# Fitting a nanobody to a bacterial ABM domain

This site poses a problem of mixed chemistry. Aliphatic side chains on helices and strands sit among acidic residues, an arginine and exposed backbone, so a binder has to cover nonpolar surface while finding partners for the polar groups it takes out of water. The target is a bacterial ABM domain-containing protein, and the binder is a nanobody (VHH). Every structure and binding verdict here comes from computation, not experiment.

Target sequence: MPENLTVIAHLRAKPGQETALRDALTALVEPTLREPGCIAYDLHVAVDEAGSFHFHEVWRGPDEHAANLQRPHLRAFLAQADDLLDGDIHVNLLRRLAPVT

Starting nanobody: QVQLVESGGSLVQPGGSLRLSCAASGRNFILYAIGWFRQAPGKEREFVAAIRLLLGTTNYADSAKGRFTLSRDNTKNTVYLQMNSLKPDDTAVYYCAAILGAEDVTPAEDYDYWGQGTQVTVSS

A model of the two together, with the target as the first chain:
């Protein structure tokens, strides 16, 4: 059985779109937490950069993370990406080494 | 918005080889799977192979296994389909397509973006 998948996603707002991006990302949290296989979906903002956001996500496996990308709420967000984001979303897929519990 | 352009289709003899390219433009390409489909005259569009770009995982139709290989060039947003040991039954228009994420990459109706197609003809 696959181990849990940790995902770190970094999103940067275009200048002037910091609040709009924050609101759009915040709106993703509750629907995503209800998805099958979502264990954690935590949104963060950088302490020294108001338009720099990170998701720390934990999924039961890579299939559940792939299904998240097809959800209506995710697709609706990505349709706004040209208007809100400075550059592409940077995604790291990780396997947790510690703590092992 | 993702735009896809196929190239590399040609006339080739049975047993020959051909490499198709799918060049992509658009945002957040890494989040997509890129699939190859083909359509012969009078037939439905059928799945050939797909690669999930973020995970690097591949899926091949039974008819492609052992003969066709997917690869990508990370510097050019391009996916390649290397086709070896070509048979007349492989004659078709080959399309690349893109879908976001996807647990199941095989249903053509799920893909959001499509290229124009490139003709492959295998003639004895």
């Amino acid at each position: 059985m696959p181990e849990n998948l940790t995902v770190i996603a970094h999103l940067r707002a275009k200048p002037g779109q910091e609040t709009a991006l924050r609101d759009a990302l915040t709106a993703l949290v509750e629907p995503t937490l209800r998805e099958p296989g979502c264990i954690a979906y935590d949104l963060h903002v950088a302490v020294d950069e108001a338009g720099s956001f990170h998701f720390h996500e934990v999924w039961r496996g890579p299939d559940e993370h792939a299904a998240n990308l097809q959800r209506p709420h995710l697709r609706a967000f990505l349709a706004q990406a040209d208007d809100l984001l400075d550059g592409d979303i940077h995604v790291n897929l990780l396997r947790r080494l510690a703590p092992v519990t | 918005q993702v735009q896809l352009v196929e190239s590399g289709g040609s006339l080739v003899q049975p047993g020959g080889s051909l490499r198709l390219s799918c060049a992509a433009s658009g945002r957040n390409f890494i989040l997509y799977a890129i699939g190859w489909f083909r359509q012969a005259p009078g037939k439905e569009r059928e799945f050939v192979a797909a690669i999930r770009l973020l995970l690097g995982t591949t899926n091949y139709a039974d008819s492609a296994k052992g003969r066709f290989t997917l690869s990508r060039d990370n510097t050019k947003n391009t996916v390649y389909l290397q086709m070896n040991s070509l048979k007349p039954d492989d004659t078709a228009v080959y399309y690349c397509a893109a879908i976001l994420g996807a647990e199941d990459v095989t249903p053509a109706e799920d893909y959001d973006y499509w290229g124009q197609g490139t003709q492959v003809t295998v003639s004895s």

Numbering is sequential along each chain and follows no antibody scheme. At the start, the nanobody's CDR1 loop meets the target around D82 to I89, CDR2 rests on target P62, V91 and L93, and CDR3 runs along the helical surface from target D63 to L78. Each round is compared with the parent sequence, the best design so far, and its replacements carry forward only if they improve on it.

## Round 1: N28L/G101S

N28L/G101S gives a poorer predicted binder. In CDR1, leucine keeps the backbone hydrogen bond to target D88 but loses asparagine's packing there and its hydrogen bond to the backbone of target I89. In CDR3, S101 adds a backbone hydrogen bond to target Q70. The loss at position 28 may outweigh that gain.

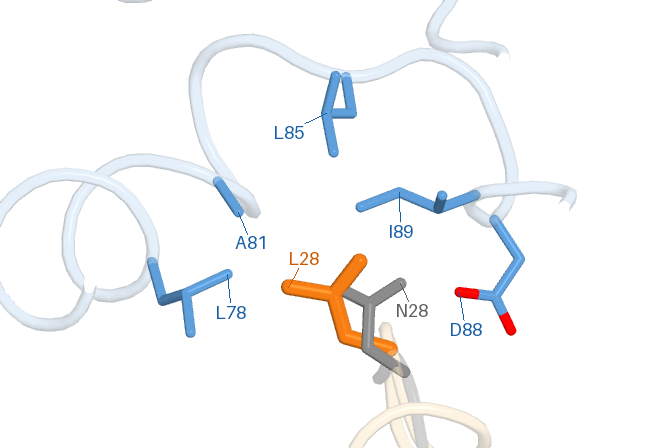
N28L beside target L78, A81, L85, D88 and I89, with the old side chain gray, the new one orange and target residues blue. Here and below, any dashes link polar atoms that lie close in one sampled model; the description keeps to bonds found in a majority of the models.

## Round 2: L100P/G101N

The CDR3 pair L100P/G101N is predicted to destabilize the complex severely. L100 normally lies against target L69 and L78, whereas the variant cannot be placed reliably. Proline restricts a backbone and glycine frees it, so either replacement could distort the loop.

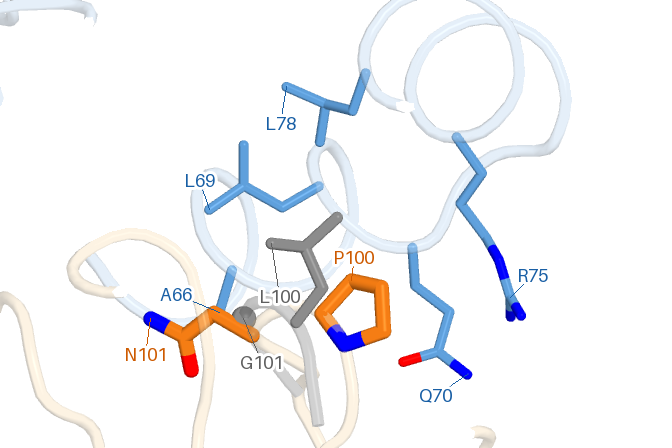
L100P/G101N with target A66, L69, Q70, R75 and L78.

## Round 3: I99L

I99L is predicted to be neutral, and the parent sequence stays. Either isomer at this CDR3 position only grazes target Q70. Neighboring L100 gains contact with target R75, without evident benefit.

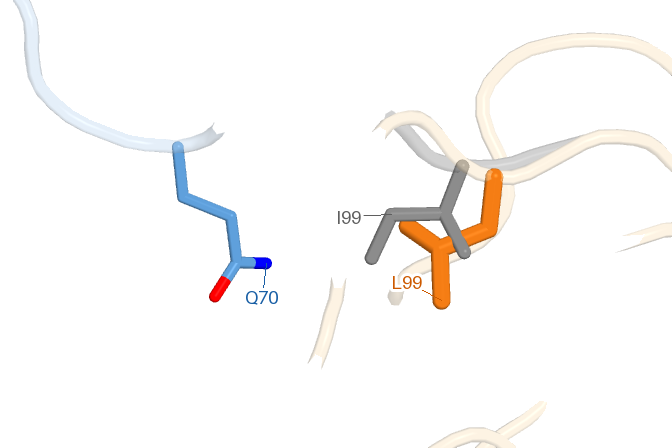
I99L beside target Q70.

## Round 4: L55Y

L55Y, in CDR2, is predicted to stabilize the complex and enters the parent sequence. Tyrosine keeps leucine's contacts with target P62 and L93 and extends to target H65 and A66, hydrogen bonding to the histidine and to the alanine's backbone. A ring tipped with a hydroxyl appears to suit this spot, where nonpolar surface adjoins polar groups.

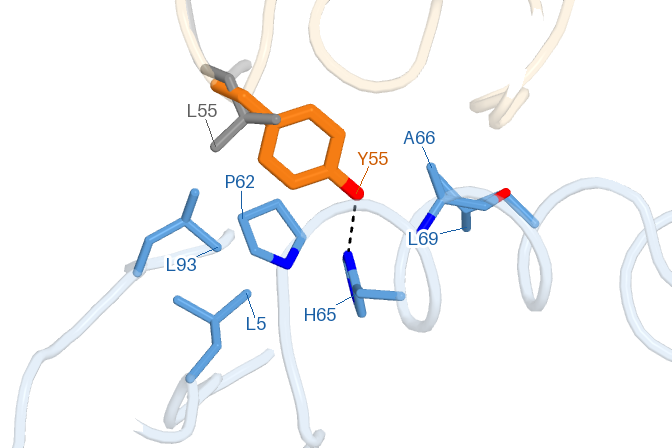
L55Y among target L5, P62, H65, A66, L69 and L93.

## Round 5: R52M

R52M is inferior by the score. This CDR2 arginine forms a salt bridge with target D63, while uncharged methionine merely brushes target A66. CDR3 also suffers, as A102 loses its backbone hydrogen bond with target A66 and E103 stops packing against target D63. The charge pair may therefore help seat both loops.

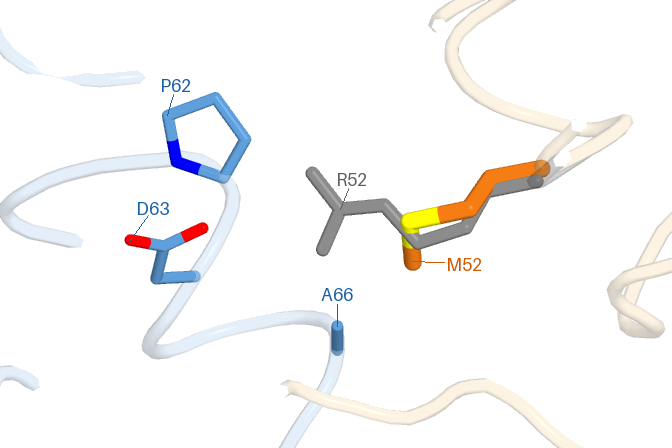
R52M near target P62, D63 and A66.

## Round 6: R27M/A102W/E103D

R27M/A102W/E103D is predicted to be strongly deleterious. In CDR1, methionine gives up arginine's salt bridge with target D82 and its hydrogen bonds to the backbone of target L85 and G87. W102 meets target L69 but lacks the backbone bond with target A66, and the shorter D103 leaves target D63 and A67. The nanobody shifts, and the R52 and D112 salt bridges break. No single replacement can be blamed.

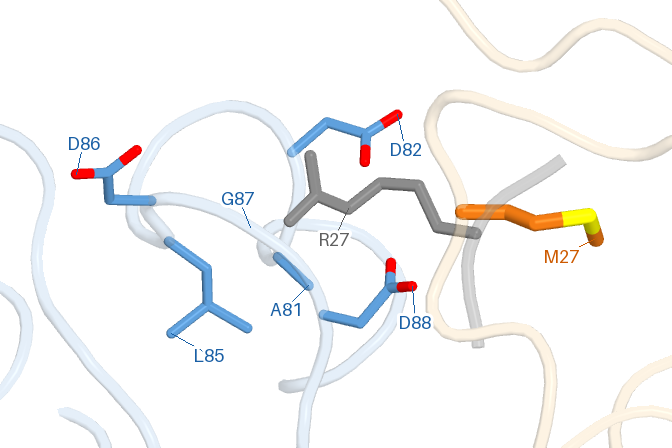
R27M with target A81, D82, L85, D86, G87 and D88.

## Round 7: Y55G/L100E

With Y55G/L100E, the design is a much poorer predicted binder. Glycine removes the tyrosine's packing and hydrogen bonds, while glutamate brings a charge to where leucine lay against target L78. Both plausibly cost nonpolar contact. The nanobody moves, and D112 loses its salt bridge with target R75.

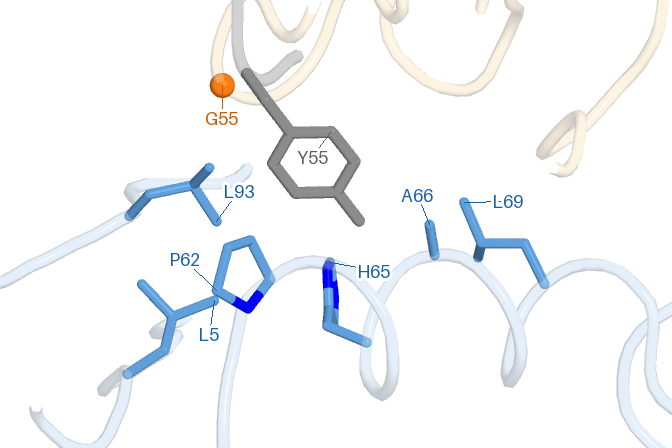
Y55G with target P62, H65, A66 and L93.

## Round 8: L100T/E103G

L100T/E103G is predicted to destabilize the complex. Threonine still contacts target L78 and adds a hydrogen bond to the backbone of target L69. G103 trades packing against target D63 and A67 for a backbone hydrogen bond to target Q70. Elsewhere, Y55 loses packing against target H65, and A102 its bond with target A66. The new hydrogen bonds apparently fail to repay these losses.

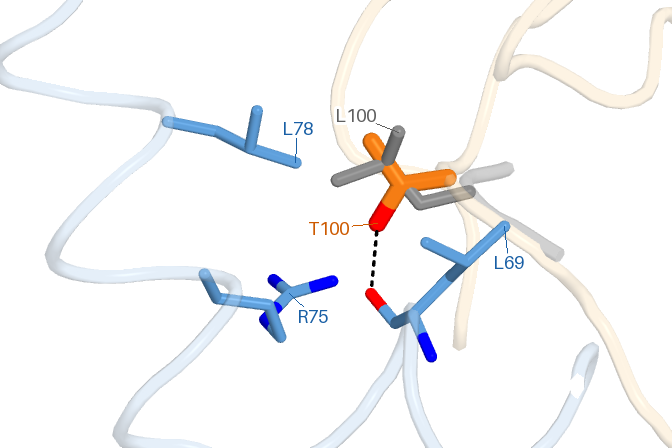
L100T near target L69, R75 and L78.

## Round 9: R27Y/G101L/E103Y

By the score, R27Y/G101L/E103Y is inferior to the parent sequence. Y27 rests against target D82 without arginine's salt bridge or hydrogen bonds. L101 gains packing against target A66 and L69 and a backbone bond to target Q70, while Y103 keeps target D63 but leaves A67. A102 again loses its backbone bond. Added bulk seems a poor exchange for these polar links.

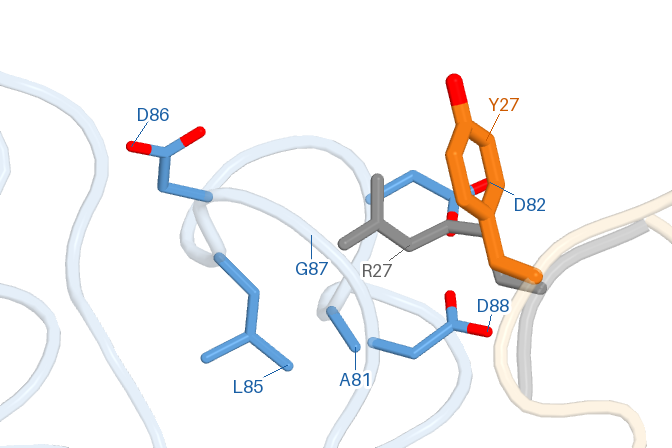
R27Y beside target D82, L85, G87 and D88.

## Round 10: L54F

The single CDR2 replacement L54F is predicted to be highly deleterious. Phenylalanine retains leucine's contacts with target strand residues V91 and L93 and also reaches target H65. However, Y55 stops packing against that histidine, and in CDR1, R27 loses its bond to target L85 and N28 its packing against target D88. The larger ring may crowd its neighbor and disturb the wider fit.

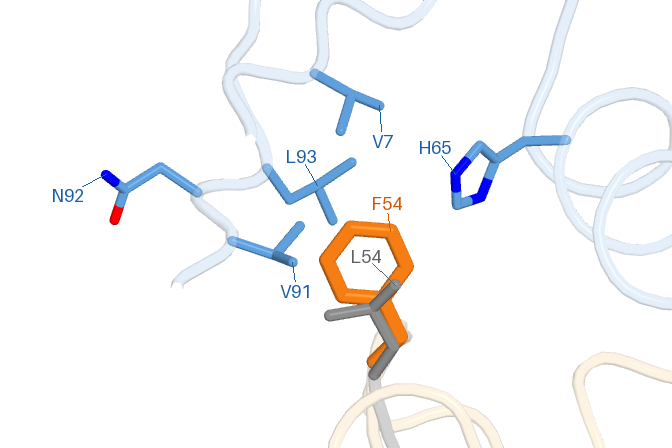
L54F with target V7, H65, V91, N92 and L93.

## Round 11: L31W

L31W yields a far poorer predicted binder. This CDR1 leucine lies against target L69 and L78, whereas tryptophan keeps the first and turns to target I89 and V91. Meanwhile R27 loses packing against target D82, N28 loses packing against target I89, and the A102 backbone bond disappears. The indole is probably too large to fit without displacing other contacts.

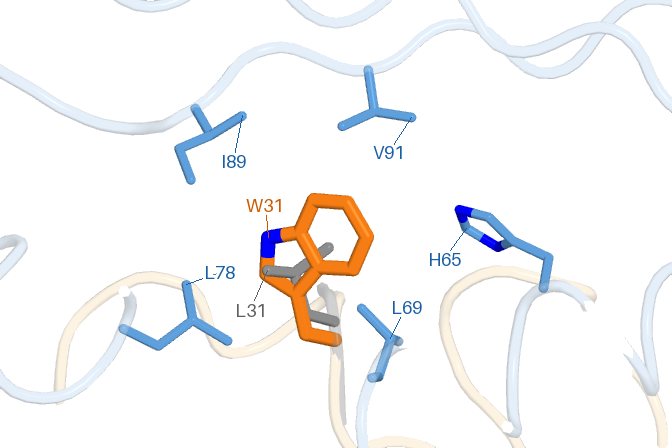
L31W among target H65, L69, L78, I89 and V91.

## Round 12: L100K

L100K is predicted to destabilize the complex greatly. Lysine hydrogen bonds to the backbone of target L78 instead of packing against that residue. G101 gains a bond to target R75, but L31 loses its packing against target L78 and R52 its salt bridge. A charge seems ill suited to this nonpolar patch, consistent with the glutamate in round 7.

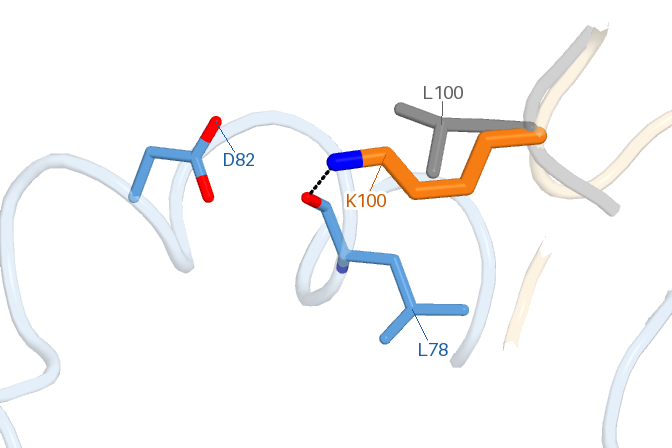
L100K near target L78 and D82, with the old binder laid onto the new pose.

## Round 13: N28D/G101A

N28D/G101A is about level by the score and is not kept. Aspartate preserves asparagine's hydrogen bonds and packing with target D88 and I89, although it puts like charges close together. A101 gains a backbone bond to target Q70, while R27 loses its bond to target L85. Gains and losses may roughly cancel.

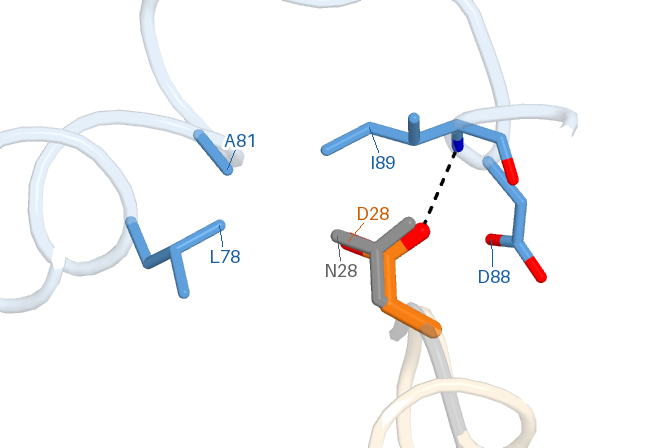
N28D with target L78, A81, D88 and I89.

## Round 14: Y55S/D112Y

Y55S/D112Y is far inferior by the score. No dependable binding arrangement emerges, so only the old contacts offer clues. Serine is probably too short to span target P62, H65, A66 and L93, and tyrosine at CDR3 position 112 cannot form a salt bridge with target R75.

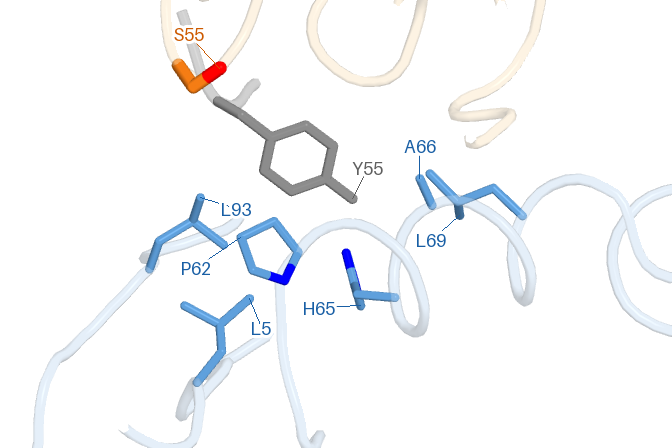
Y55S near target P62, H65, A66 and L93, with the variant laid onto the earlier design's pose.

## Round 15: L100V/E103R

L100V/E103R gives a better predicted binder and becomes the parent sequence. Valine stays nonpolar, contacting target L69 where leucine contacted L78, and its backbone hydrogen bonds to target Q70. R103 leaves target A67 but remains against target D63, so a positive charge replaces a negative one beside that acid. R27 also gains a salt bridge with target D88. Better charge matching is a plausible cause, though neither replacement is tested alone.

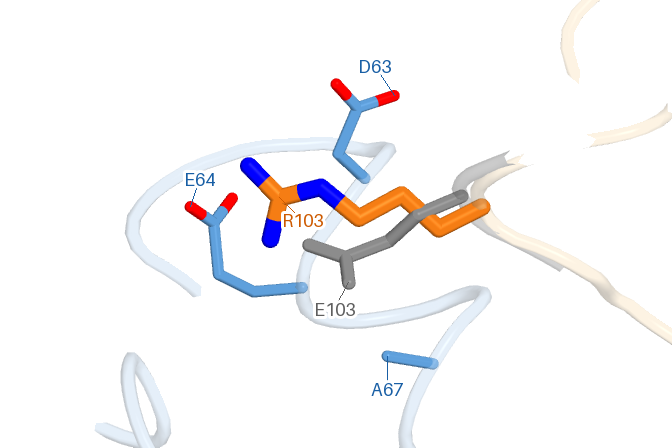
E103R beside target D63, E64 and A67.

## Round 16: A33T/I99T/A102L

A33T/I99T/A102L is predicted to be beneficial, and all three replacements carry forward. T99 exchanges packing against target Q70 for a hydrogen bond. L102 now lies against that glutamine while keeping the backbone bond with target A66. The glutamine thus has both a polar partner and nonpolar cover, which may explain the gain. T33, in CDR1, makes no lasting target contact, like the alanine before it, but could act indirectly.

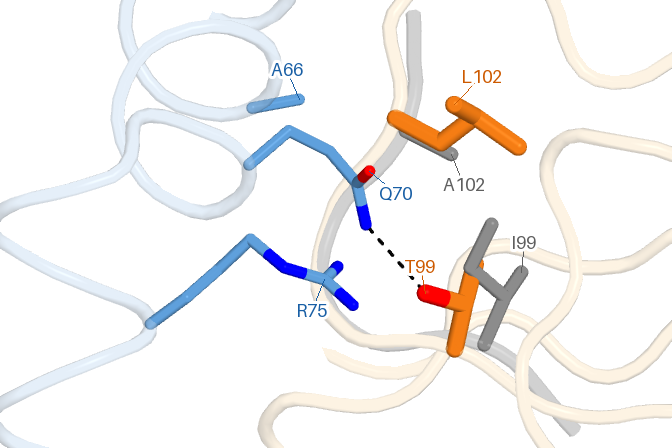
A102L and I99T with target A66, Q70 and R75.

## Round 17: N28Y/D110N/D112Q

N28Y/D110N/D112Q is predicted to be deleterious. Y28 adds packing against target A81 and L85 and a hydrogen bond to target D82, but drops the bond to the target I89 backbone. In CDR3, neither N110 nor Q112 holds a steady contact, so the salt bridge with target R75 is gone. R27's bridge to target D88 and T99's bond to target Q70 also vanish. These polar losses probably outweigh the extra packing.

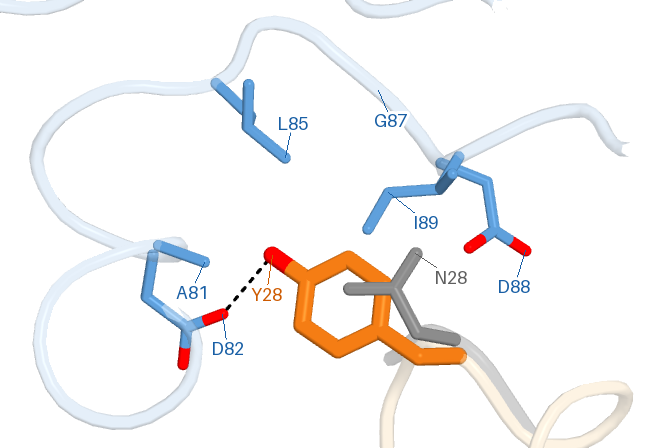
N28Y among target A81, D82, L85, G87, D88 and I89.

## Round 18: R27E/L31A/G101L

R27E/L31A/G101L makes a much poorer predicted binder, whose position on the target is too uncertain to interpret. Glutamate would face target D82 and D88, both salt bridge partners of R27, so repulsion is a reasonable suspicion. L31 and G101 touch the target only lightly in the parent sequence, but their changes in size may contribute.

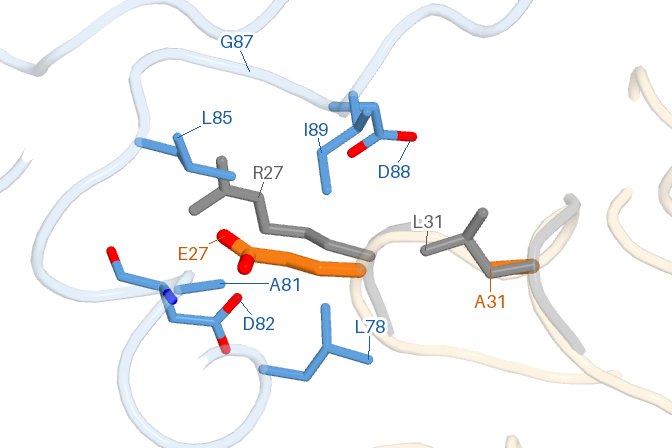
R27E and L31A near target L78, D82, D88 and I89, with the variant laid onto the earlier design's pose.

## Round 19: R52Y

R52Y is predicted to destabilize the complex markedly. Tyrosine lies against target A66 and forfeits the salt bridge with target D63. Y55 loses its bond to the target A66 backbone, and R27 its packing against target G87 and bridge to target D88. As with methionine, the missing charge probably matters, and the ring may add crowding.

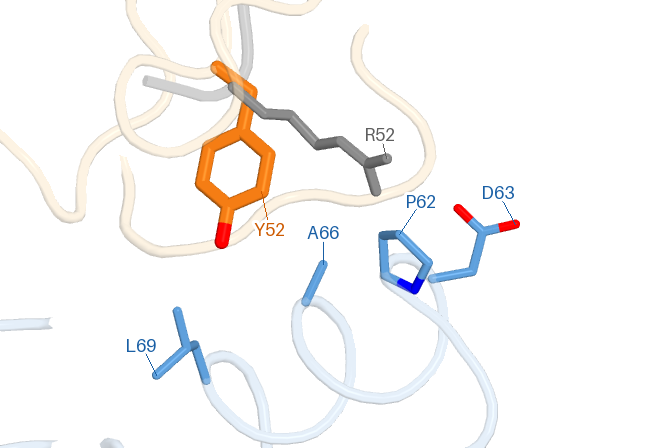
R52Y with target P62, D63, A66 and L69.

## The resulting design: A33T/L55Y/I99T/L100V/A102L/E103R

The best design is that of round 16, which includes the replacements from rounds 4 and 15. It is a far better predicted binder than the starting nanobody, and its interface is modelled with confidence.

Final sequence: QVQLVESGGSLVQPGGSLRLSCAASGRNFILYTIGWFRQAPGKEREFVAAIRLLYGTTNYADSAKGRFTLSRDNTKNTVYLQMNSLKPDDTAVYYCAATVGLRDVTPAEDYDYWGQGTQVTVSS

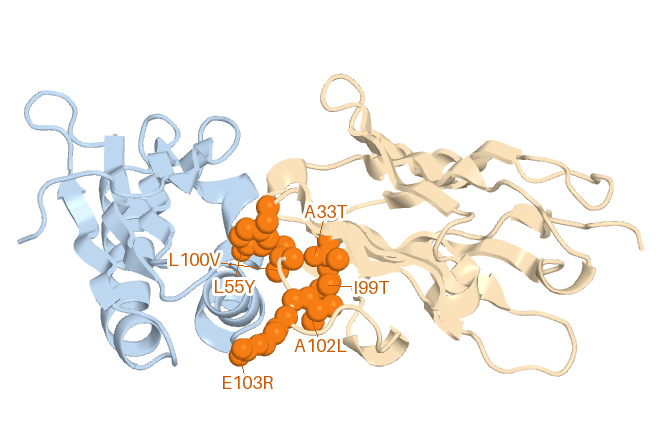
The whole final complex, with the target pale blue, the binder pale orange and side chains that differ from the start as orange spheres.

## What this target wants from a binder

The predictions favor arginines facing the target's acids. In the final model, binder R27 pairs with target D82 and D88, binder R52 with target D63, and binder R103 with target E64. Binder D112 supplies the opposite charge for target R75. Of these positions, only 52 is tested alone.

For packing, they favor leucine at binder position 54 against target V91 and L93, and a modest aliphatic residue such as valine at 100 against target L69 and L78. Position 55 suits tyrosine, which both packs and hydrogen bonds around target H65 and A66.

Hydrogen bonds complete the predicted interface. A small polar residue at binder position 28 reaches the target I89 backbone, and threonine at 99 bonds to target Q70. Leucine at 102 covers that glutamine while its backbone pairs with target A66.

The predictions disfavor large rings at binder positions 31 and 54, a charge at 100, and loss of the arginine at 52. On the less direct evidence of combined replacements, they also argue against proline at 100, shrinking Y55, or giving up R27 or D112. An added contact is worth little here if it displaces those already in place.